# Shaping a minibinder for a Novosphingobium repressor

Our target is a putative transcriptional repressor from Novosphingobium, and the sequence we use may be just one domain of it.

Target sequence: MADLAKEAEVSVGAIYRVFPSKQDIIRAIIEADTARLLVELTSDVCRIRKGEATIGAVLEDMIVRSSVEKDSALIHEVLAEGHRNPEVAEAIRAINLQYRAIFREMALVANPDLHEPELDGAEELLLACLFSSGHRELTSCRLSARESARLVTGLILRGLGSEA

The site is mostly helical. It takes in a stretch from Leu4 to Arg36 and another from Glu69 to Glu77, each mixing hydrophobic and charged side chains. Our binder is an 82-residue minibinder with three helices.

Starting design: SEEDFKLKTPEEIESDLTLFLKLGEALIRRYDSSDDIEERIKKYKKEFKEYVKNYLKATGGKITLAEFRELFANHLADFLRQ

Predicted structure:
């Protein structure tokens, strides 16, 4: 908190008036970012059900966006804080439950015959893909973000038993 | 807290806006990877002021601290993703 106050050229008291802790600032940013992505993914599922999009296109776009976004360092800092702060950890877990719910819907769109435990595995696979794509610049990658996302999407869909 | 849901006075709105602009600048300097960081900060400040102005126009000049935090968090997240 003091480092942020010094960098911003404001008093610590002024920051605490609006954010009681650094964790509250981090949590607010992550919750807002998550809400936006969840709205977008919910809309994408609706579009797929109306025949206005394909599951493959939706997954590819999601992976591309996650791999090129400039806020990956902030997200990593929040995850690290979750290991040290129970309130932040709980907020992260609540967010991931919302992602898992949408990813379960997407998995069932891809293969309506999926059932437990494969549905639970599909949720974890999609969640892992979402979290890992923010590191792409550090992987010595050879493919463009779009080409990589397309190939990864193909592997996901084959793994789910979809013919995308 | 209950204070989060009380309407802000025009003076408090101006004070909070200044604070959020300074906080946003510091977070952009820390986490934005742009080659021209000063241009990005100028863009942020212009856009956030417009975002708040439009919100106040839509609400008849009314805003709570909880709402202001939401505007700040939503805009900053969108901005950093550009």
């Amino acid at each position: 908190m003091a480092d942020l106050a010094k960098e911003a050229e404001v008093s610590v008291g002024a920051i605490y008036r609006v954010f009681p802790s650094k964790q509250d600032i981090i949590r607010a940013i992550i919750e807002a970012d998550t809400a936006r992505l969840l709205v977008e993914l919910t809309s994408d599922v609706c579009r797929i059900r109306k025949g206005e999009a394909t599951i493959g296109a939706v997954l590819e776009d999601m992976i591309v966006r996650s791999s090129v976004e400039k806020d990956s360092a902030l997200i990593h800092e929040v995850l690290a804080e979750g290991h040290r702060n129970p309130e932040v950890a709980e907020a992260i877990r609540a967010i991931n439950l919302q992602y898992r719910a949408i990813f379960r819907e997407m998995a069932l769109v891809a293969n309506p015959d999926l059932h437990e435990p494969e549905l639970d595995g599909a949720e974890e696979l999609l969640l892992a893909c979402l979290f890992s794509s923010g590191h792409r610049e550090l992987t010595s990658c050879r493919l463009s973000a779009r080409e990589s996302a397309r190939l990864v999407t193909g592997l996901i869909l084959r793994g789910l038993g979809s013919e995308a | 807290s209950e204070e989060d849901f009380k309407l802000k006075t025009p003076e408090e709105i101006e004070s909070d806006l200044t604070l959020f602009l300074k906080l946003g600048e510091a977070l952009i300097r820390r986490y934005d990877s742009s080659d021209d960081i000063e241009e990005r900060i100028k863009k942020y400040k212009k856009e956030f002021k417009e975002y708040v102005k439009n919100y106040l126009k839509a609400t008849g000049g009314k805003i709570t601290l909880a709402e202001f935090r939401e505007l700040f968090a939503n805009h900053l997240a969108d901005f950093l993703r550009q």

Every structure and binding effect you will meet here is calculated, with no measurement behind it. We compare each mutant with the working design, the best so far, and all substitutions are in the binder. At the outset, the model cannot place the binder on the target with any confidence.

## Helix 1 and the adjoining loop

We begin with Arg30Glu, which is predicted to be beneficial. The binder now settles into a defined position, where Glu30 in helix 1 forms a salt bridge with the target's Lys22. Reversing the charge plausibly suits that lysine, even though the target's acidic Glu77 lies nearby. This mutant becomes the working design.

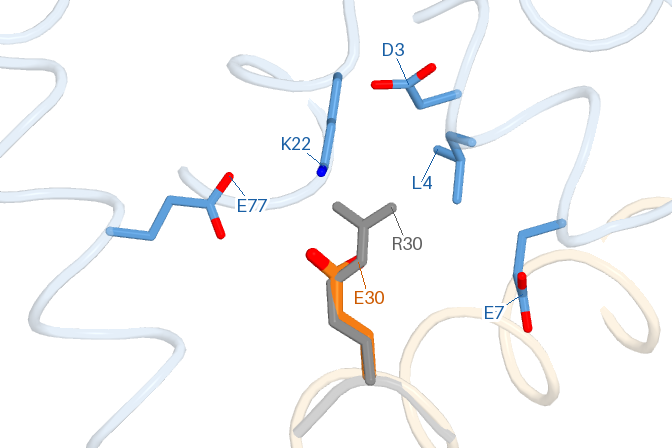
Arg30Glu near the target's Lys22 and Glu77, with the old side chain in gray, the new one in orange and target residues in blue. Each close-up shows one of several predicted models, with close polar atoms joined by dashes; some don't hold up in repeat predictions, and the text doesn't count them.

Next come Asp16Val, Ser33Glu and Asp78Tyr together, and the prediction is deleterious. In the working design, Asp16 pairs with the target's Arg17, Ser33 grazes its Lys70, and Asp78 pairs with its Arg36. The mutant has no reliable placement. Removing acidic partners for those arginines might matter, but we cannot separate the three substitutions.

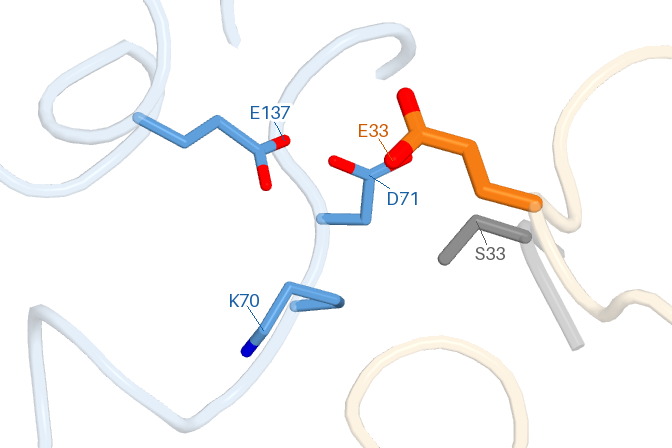
Ser33Glu, with the target's Lys70, Asp71 and Glu137.

Leu21Ser, in helix 1, is predicted to be beneficial, and we carry it forward. Neither leucine nor serine keeps up a contact with the target, so the contacts leave this gain unexplained.

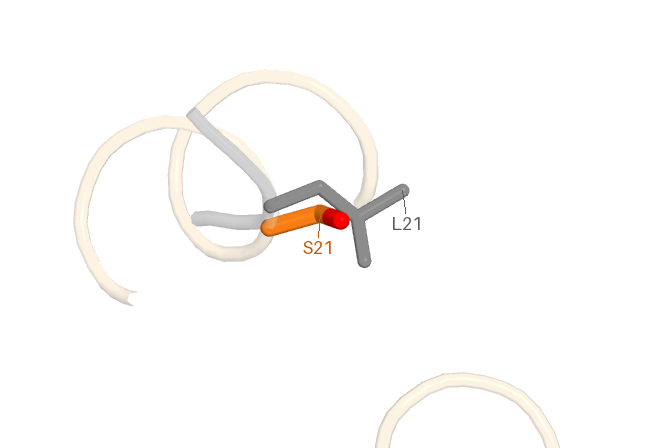
Leu21Ser, with no target residue near enough to draw.

The combination of Leu23Ile, Glu30Asp and Asp32Ser is predicted to be strongly deleterious. Leu23 rests against the target's Leu4, whereas isoleucine meets Ile15. The shorter Asp30 loses the salt bridge to the target's Lys22 and lies near its acidic Glu7. In the loop, Ser32 gives up a faint touch on the target's Lys70. The lost bridge is a reasonable suspect, though the changes may share the cost.

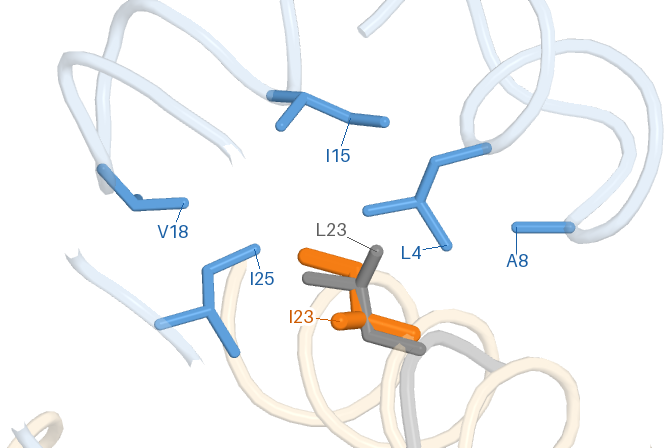
Leu23Ile among the target's Leu4, Ala8, Ile15, Val18 and Ile25.

## Helices 2 and 3

Thr59Asn, in helix 2, is predicted to be neutral. Neither side chain engages the target consistently. Elsewhere, a backbone hydrogen bond appears between the binder's Leu80 and the target's Lys70, with no evident benefit. We keep threonine.

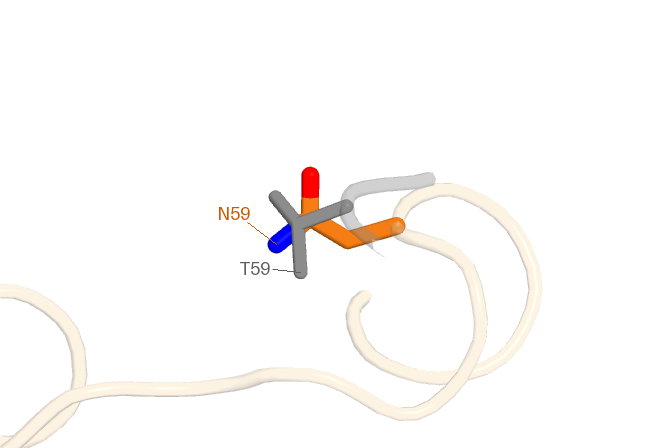
Thr59Asn, with no target residue within drawing range.

For Lys43Glu, also in helix 2, the predicted effect is again neutral. This is a full charge reversal, but neither residue has a lasting partner on the target, which probably explains the indifference. Lysine stays.

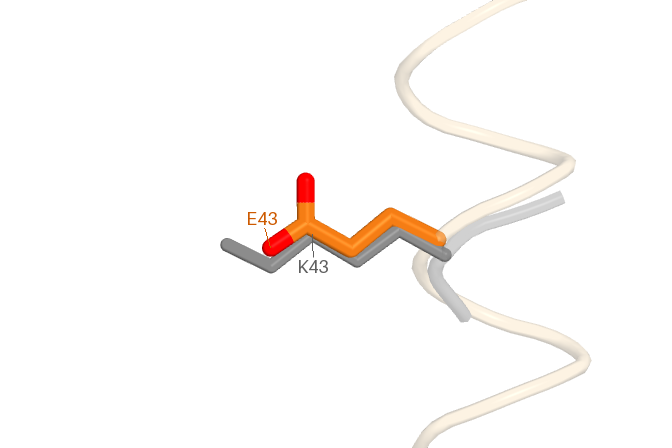
Lys43Glu, shown without target residues because none is close enough.

Moving to helix 3, we find Arg81His predicted to be neutral too. Arginine forms salt bridges with the target's Asp33 and Glu69, but sits near its positive Arg36. Histidine lies against the same acids and hydrogen-bonds to them. Perhaps weaker attraction is balanced by less repulsion. The working design retains arginine.

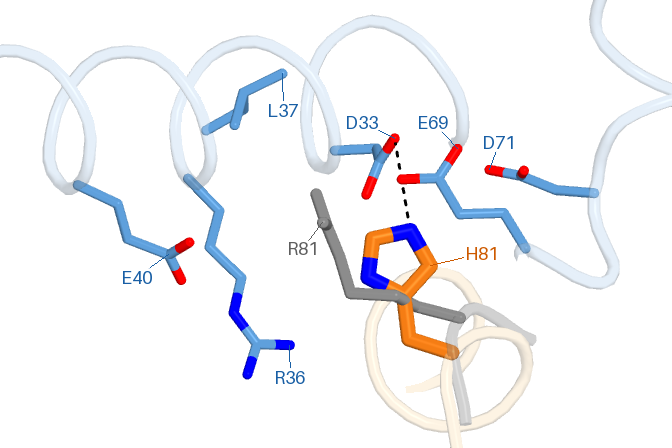
Arg81His, with the target's Asp33, Arg36, Glu69 and Asp71.

## The hydrophobic patch around the target's Val18

Phe20Trp is predicted to be strongly deleterious. Phe20, in helix 1, nestles against the target's Val18 and Phe19, and with tryptophan the model no longer finds a dependable binding arrangement. Both side chains are aromatic, so the likely difficulty is fitting the larger ring system into the same space.

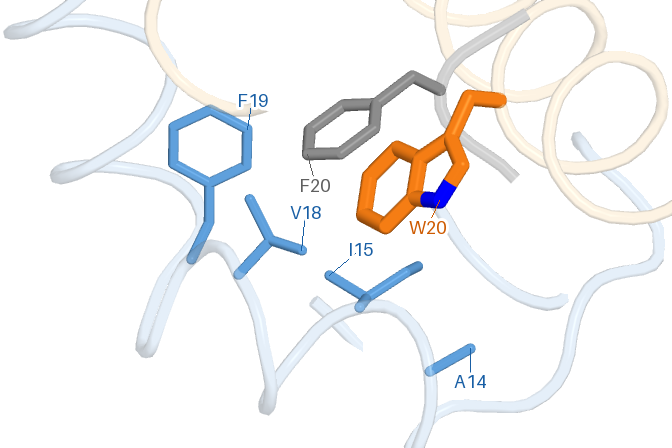
Phe20Trp beside the target's Ala14, Ile15, Val18 and Phe19.

A deleterious effect is also predicted for Leu65Ser. Leu65 covers the target's Val18 from helix 3, and the small, polar serine loses that contact. The binder's Arg69 now leans on Val18, and its Leu80 makes a backbone hydrogen bond with the target's Lys70, but these apparently cannot replace the leucine.

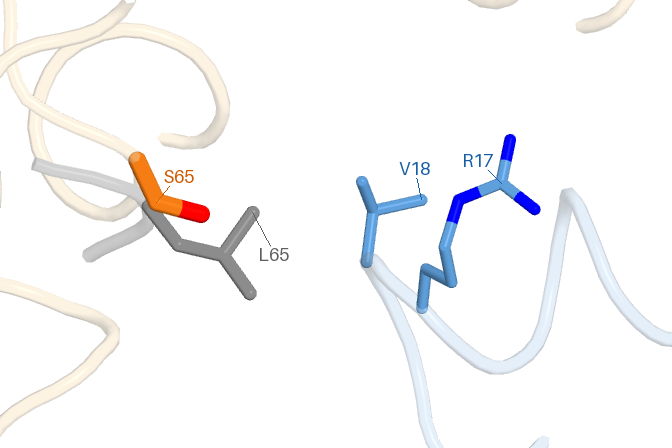
Leu65Ser near the target's Arg17 and Val18.

Back in helix 1, Lys22Leu is predicted to be deleterious. The binder's Lys22 lies across the target's Ala8 and Val10, while leucine reaches only Val10. Remember that lysine has a long hydrocarbon stem, which may cover this surface better than a shorter, branched chain. Added contacts from the binder's Asp32 and Leu80 to the target's Lys70 do not make up the difference.

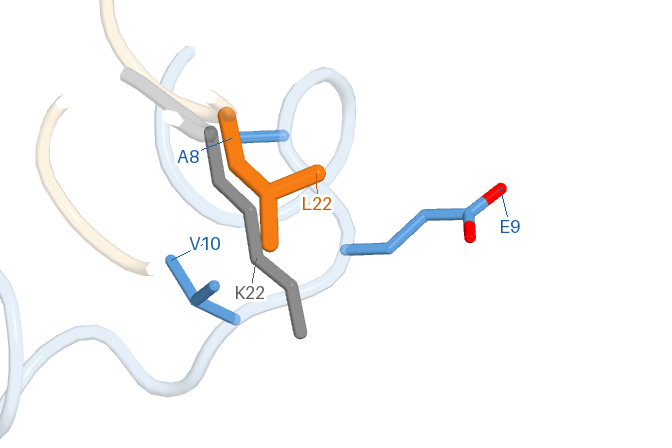
Lys22Leu against the target's Ala8, Glu9 and Val10.

Arg69Lys, in helix 3, comes out as neutral in the prediction. Both residues hydrogen-bond to the backbone of the target's Val18 and lie along its Phe19. A long chain ending in a hydrogen-bond donor seems sufficient, and we stay with arginine.

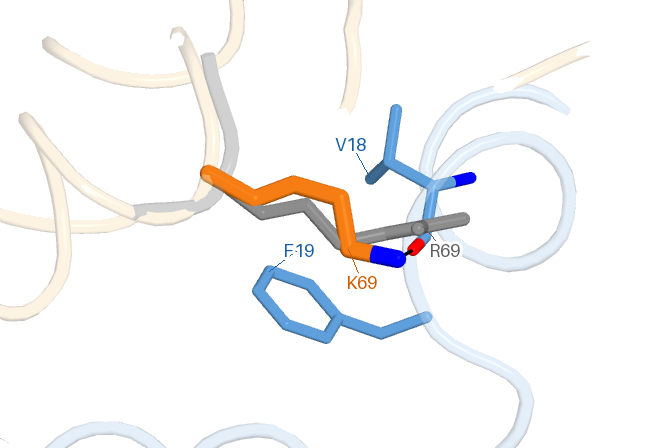
Arg69Lys with the target's Val18 and Phe19.

Leu23Val is predicted to be deleterious. Like the isoleucine we saw earlier, valine contacts the target's Ile15 in place of Leu4, and again the binder's Asp32 and Leu80 pick up contacts with the target's Lys70. This time position 23 changes alone, so we can infer that leucine's shape matters. Valine and isoleucine both branch next to the backbone, which may restrict their reach and suits a helix less well.

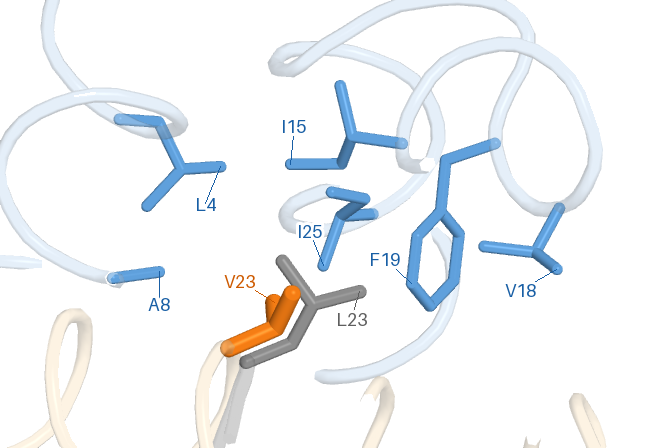
Leu23Val among the target's Leu4, Ile15, Val18 and Ile25.

## Helix 1, the loop and helix 3 across the site

At the end of helix 1, the prediction for Tyr31Glu is deleterious. Tyrosine lies against the target's Ala73, Leu74 and Glu77, and hydrogen-bonds to Glu77. Glutamate keeps Ala73 and Leu74, even bonding to the Leu74 backbone, but loses Glu77. The binder's Gln82 also loses its hydrogen bond with the target's Lys70. A ring bearing a hydroxyl presumably suits this partly greasy, partly acidic surface better than another acid does.

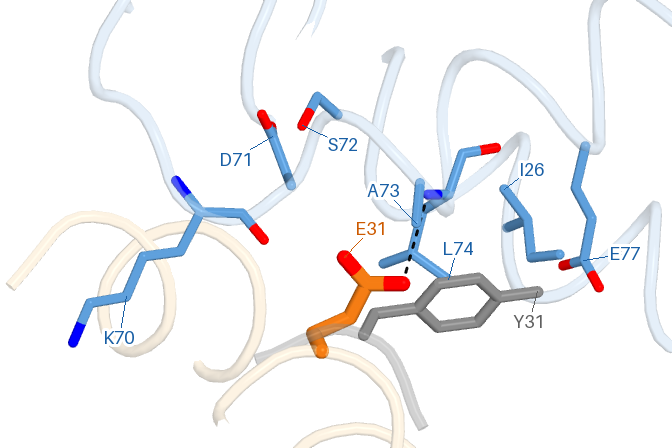
Tyr31Glu near the target's Ala73, Leu74 and Glu77.

Ser21Leu, Tyr31Leu and Asp78Glu together are predicted to be strongly deleterious, and the binder's position becomes uncertain. The first undoes an earlier gain. The second removes the hydroxyl that bonds to the target's Glu77, and the third lengthens the acid paired with its Arg36. We cannot apportion the loss among them.

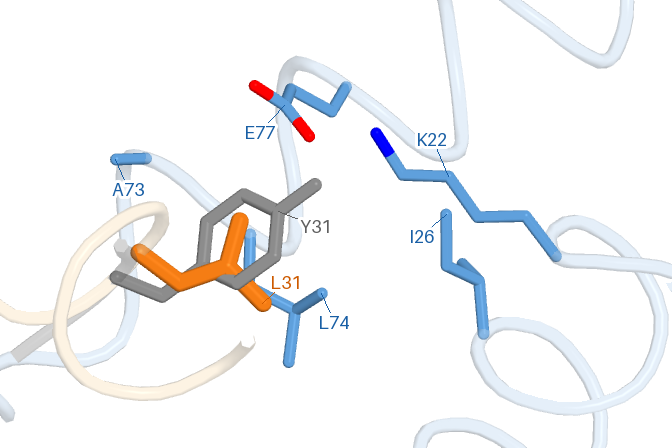
Tyr31Leu with the target's Lys22, Ile26, Ala73, Leu74 and Glu77.

We get another strongly deleterious prediction from Leu19Tyr, Glu30Asp and Ser33Tyr, which leave no trustworthy docked structure. Leu19 normally fits among the target's Val10, Ala14 and Val18, where tyrosine could be too large. Asp30 shortens the partner of the target's Lys22, and Tyr33 adds bulk where serine only brushes its Lys70. Both mutants containing Asp30 fare badly, but neither tests it alone.

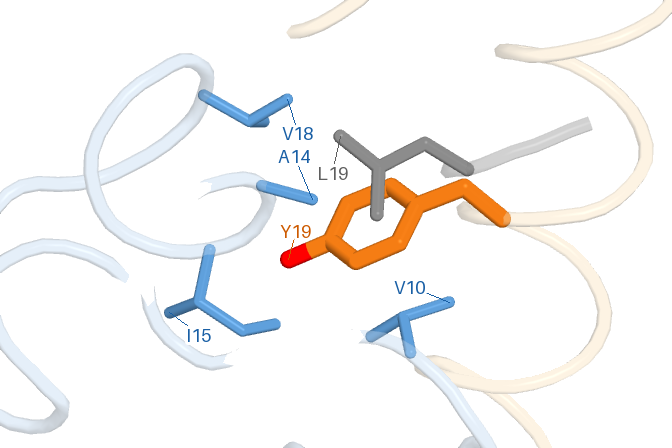
Leu19Tyr among the target's Val10, Ala14, Ile15 and Val18.

On its own, Asp78Tyr is predicted to be beneficial, and it joins the working design. Aspartate both touches the target's Arg36 and forms a salt bridge with it, while tyrosine keeps only the touch. An aromatic ring can lie favorably against arginine, which may outweigh the lost charge pair. Notice that this substitution was part of an earlier deleterious trio, on a background that still had Leu21. A group's result need not hold for each member.

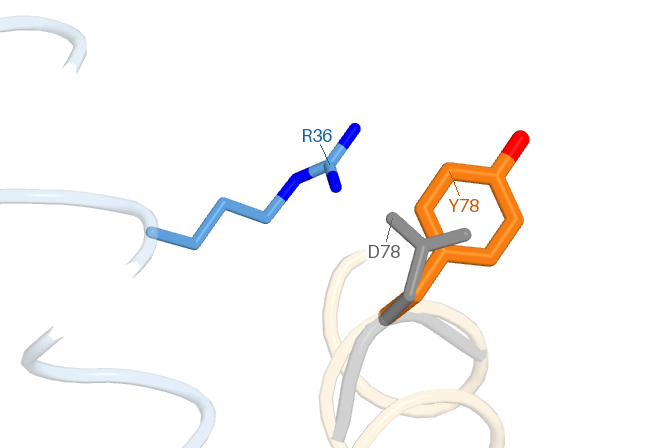
Asp78Tyr beside the target's Arg36.

Asp32Gln, Arg40Asn and Arg81Lys are jointly predicted to be beneficial, and we keep all three. Gln32 lies against the target's Lys70, which aspartate scarcely reached. Asn40 removes a positive charge from near that same lysine. Lys81 preserves the salt bridges to the target's Asp33 and Glu69 and adds Asp71. Meanwhile, the binder's Ser33 gains a hydrogen bond to the Lys70 backbone, its Gln82 loses one with that residue, and its Ala77 leaves the target's Ala32. Better charge matching is a plausible reason, but no single substitution can take the credit.

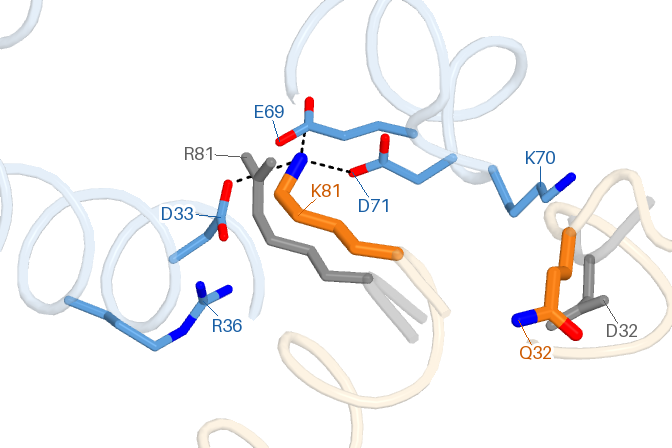
Arg81Lys and Asp32Gln, with the target's Asp33, Arg36, Glu69, Lys70 and Asp71.

In helix 3, the set Leu65Phe, Arg69Ile and Tyr78Gln is predicted to be strongly deleterious, with no convincing placement of the binder. Phenylalanine may crowd the target's Val18, and isoleucine's side chain cannot supply arginine's hydrogen bond to the Val18 backbone. Glutamine removes the ring at position 78, which by now only skims the target's Arg36. Any or all of these could contribute.

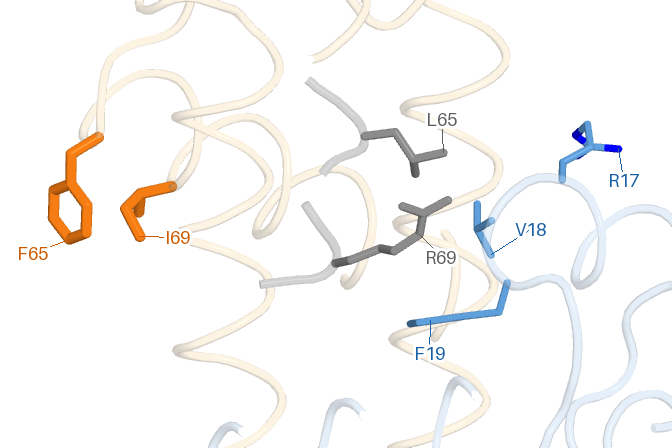
Leu65Phe and Arg69Ile, laid onto the working design's pose, with the target's Arg17, Val18 and Phe19.

## The whole interface

The best design overall carries Leu21Ser, Arg30Glu, Asp32Gln, Arg40Asn, Asp78Tyr and Arg81Lys. It is predicted to be far better than the start, and its interface is modelled with confidence.

Final design: SEEDFKLKTPEEIESDLTLFSKLGEALIREYQSSDDIEENIKKYKKEFKEYVKNYLKATGGKITLAEFRELFANHLAYFLKQ

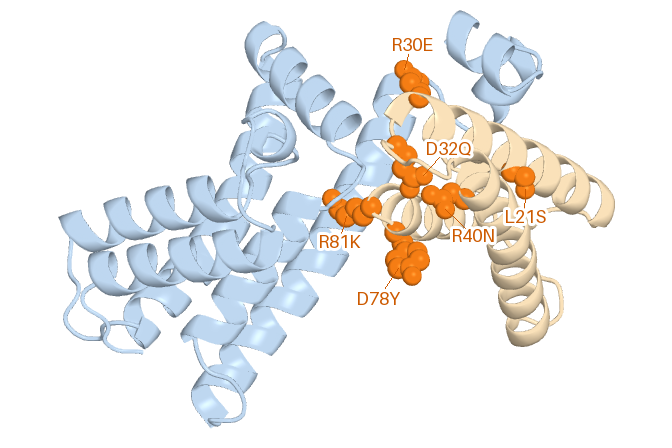
The final complex, with the target in pale blue, the binder in pale orange and side chains that differ from the start as orange spheres.

So what does this target want? The predictions favor closely fitted side chains over its hydrophobic patch. The binder's Leu19 covers Val10, Ala14 and Val18, its Phe20 meets Val18 and Phe19, and its Leu23 spans Leu4 and Ile15. The stem of the binder's Lys22 covers Ala8 and Val10. From helix 3, Leu65 meets the target's Val18, and either arginine or lysine at 69 can bond to its backbone. The binder's Ala26, Leu27, Phe72, Ala73, Leu76 and Ala77 extend the packing, though we have no substitutions to test them.

Around that patch, the predictions favor matched polar partners: glutamate at 30 for the target's Lys22, and tyrosine at 31 for its Ala73, Leu74 and Glu77. Position 81 suits a basic or hydrogen-bonding residue facing the target's Asp33, Glu69 and Asp71. Lysine there is favored as a set with Gln32 and Asn40, neutral residues on the side facing the target's Lys70. Tyrosine at 78 and serine at 21 are also preferred, although one contacts the target only lightly and the other has no lasting contact.

The predictions argue against arginine at 30, tryptophan at 20, leucine at 22, valine at 23, serine at 65 and glutamate at 31. They also cast doubt on aspartate at 30, which we see only in combinations. Above all, they favor preserving each side chain's fit and reach, since even swapping one hydrophobic residue for another can be costly here.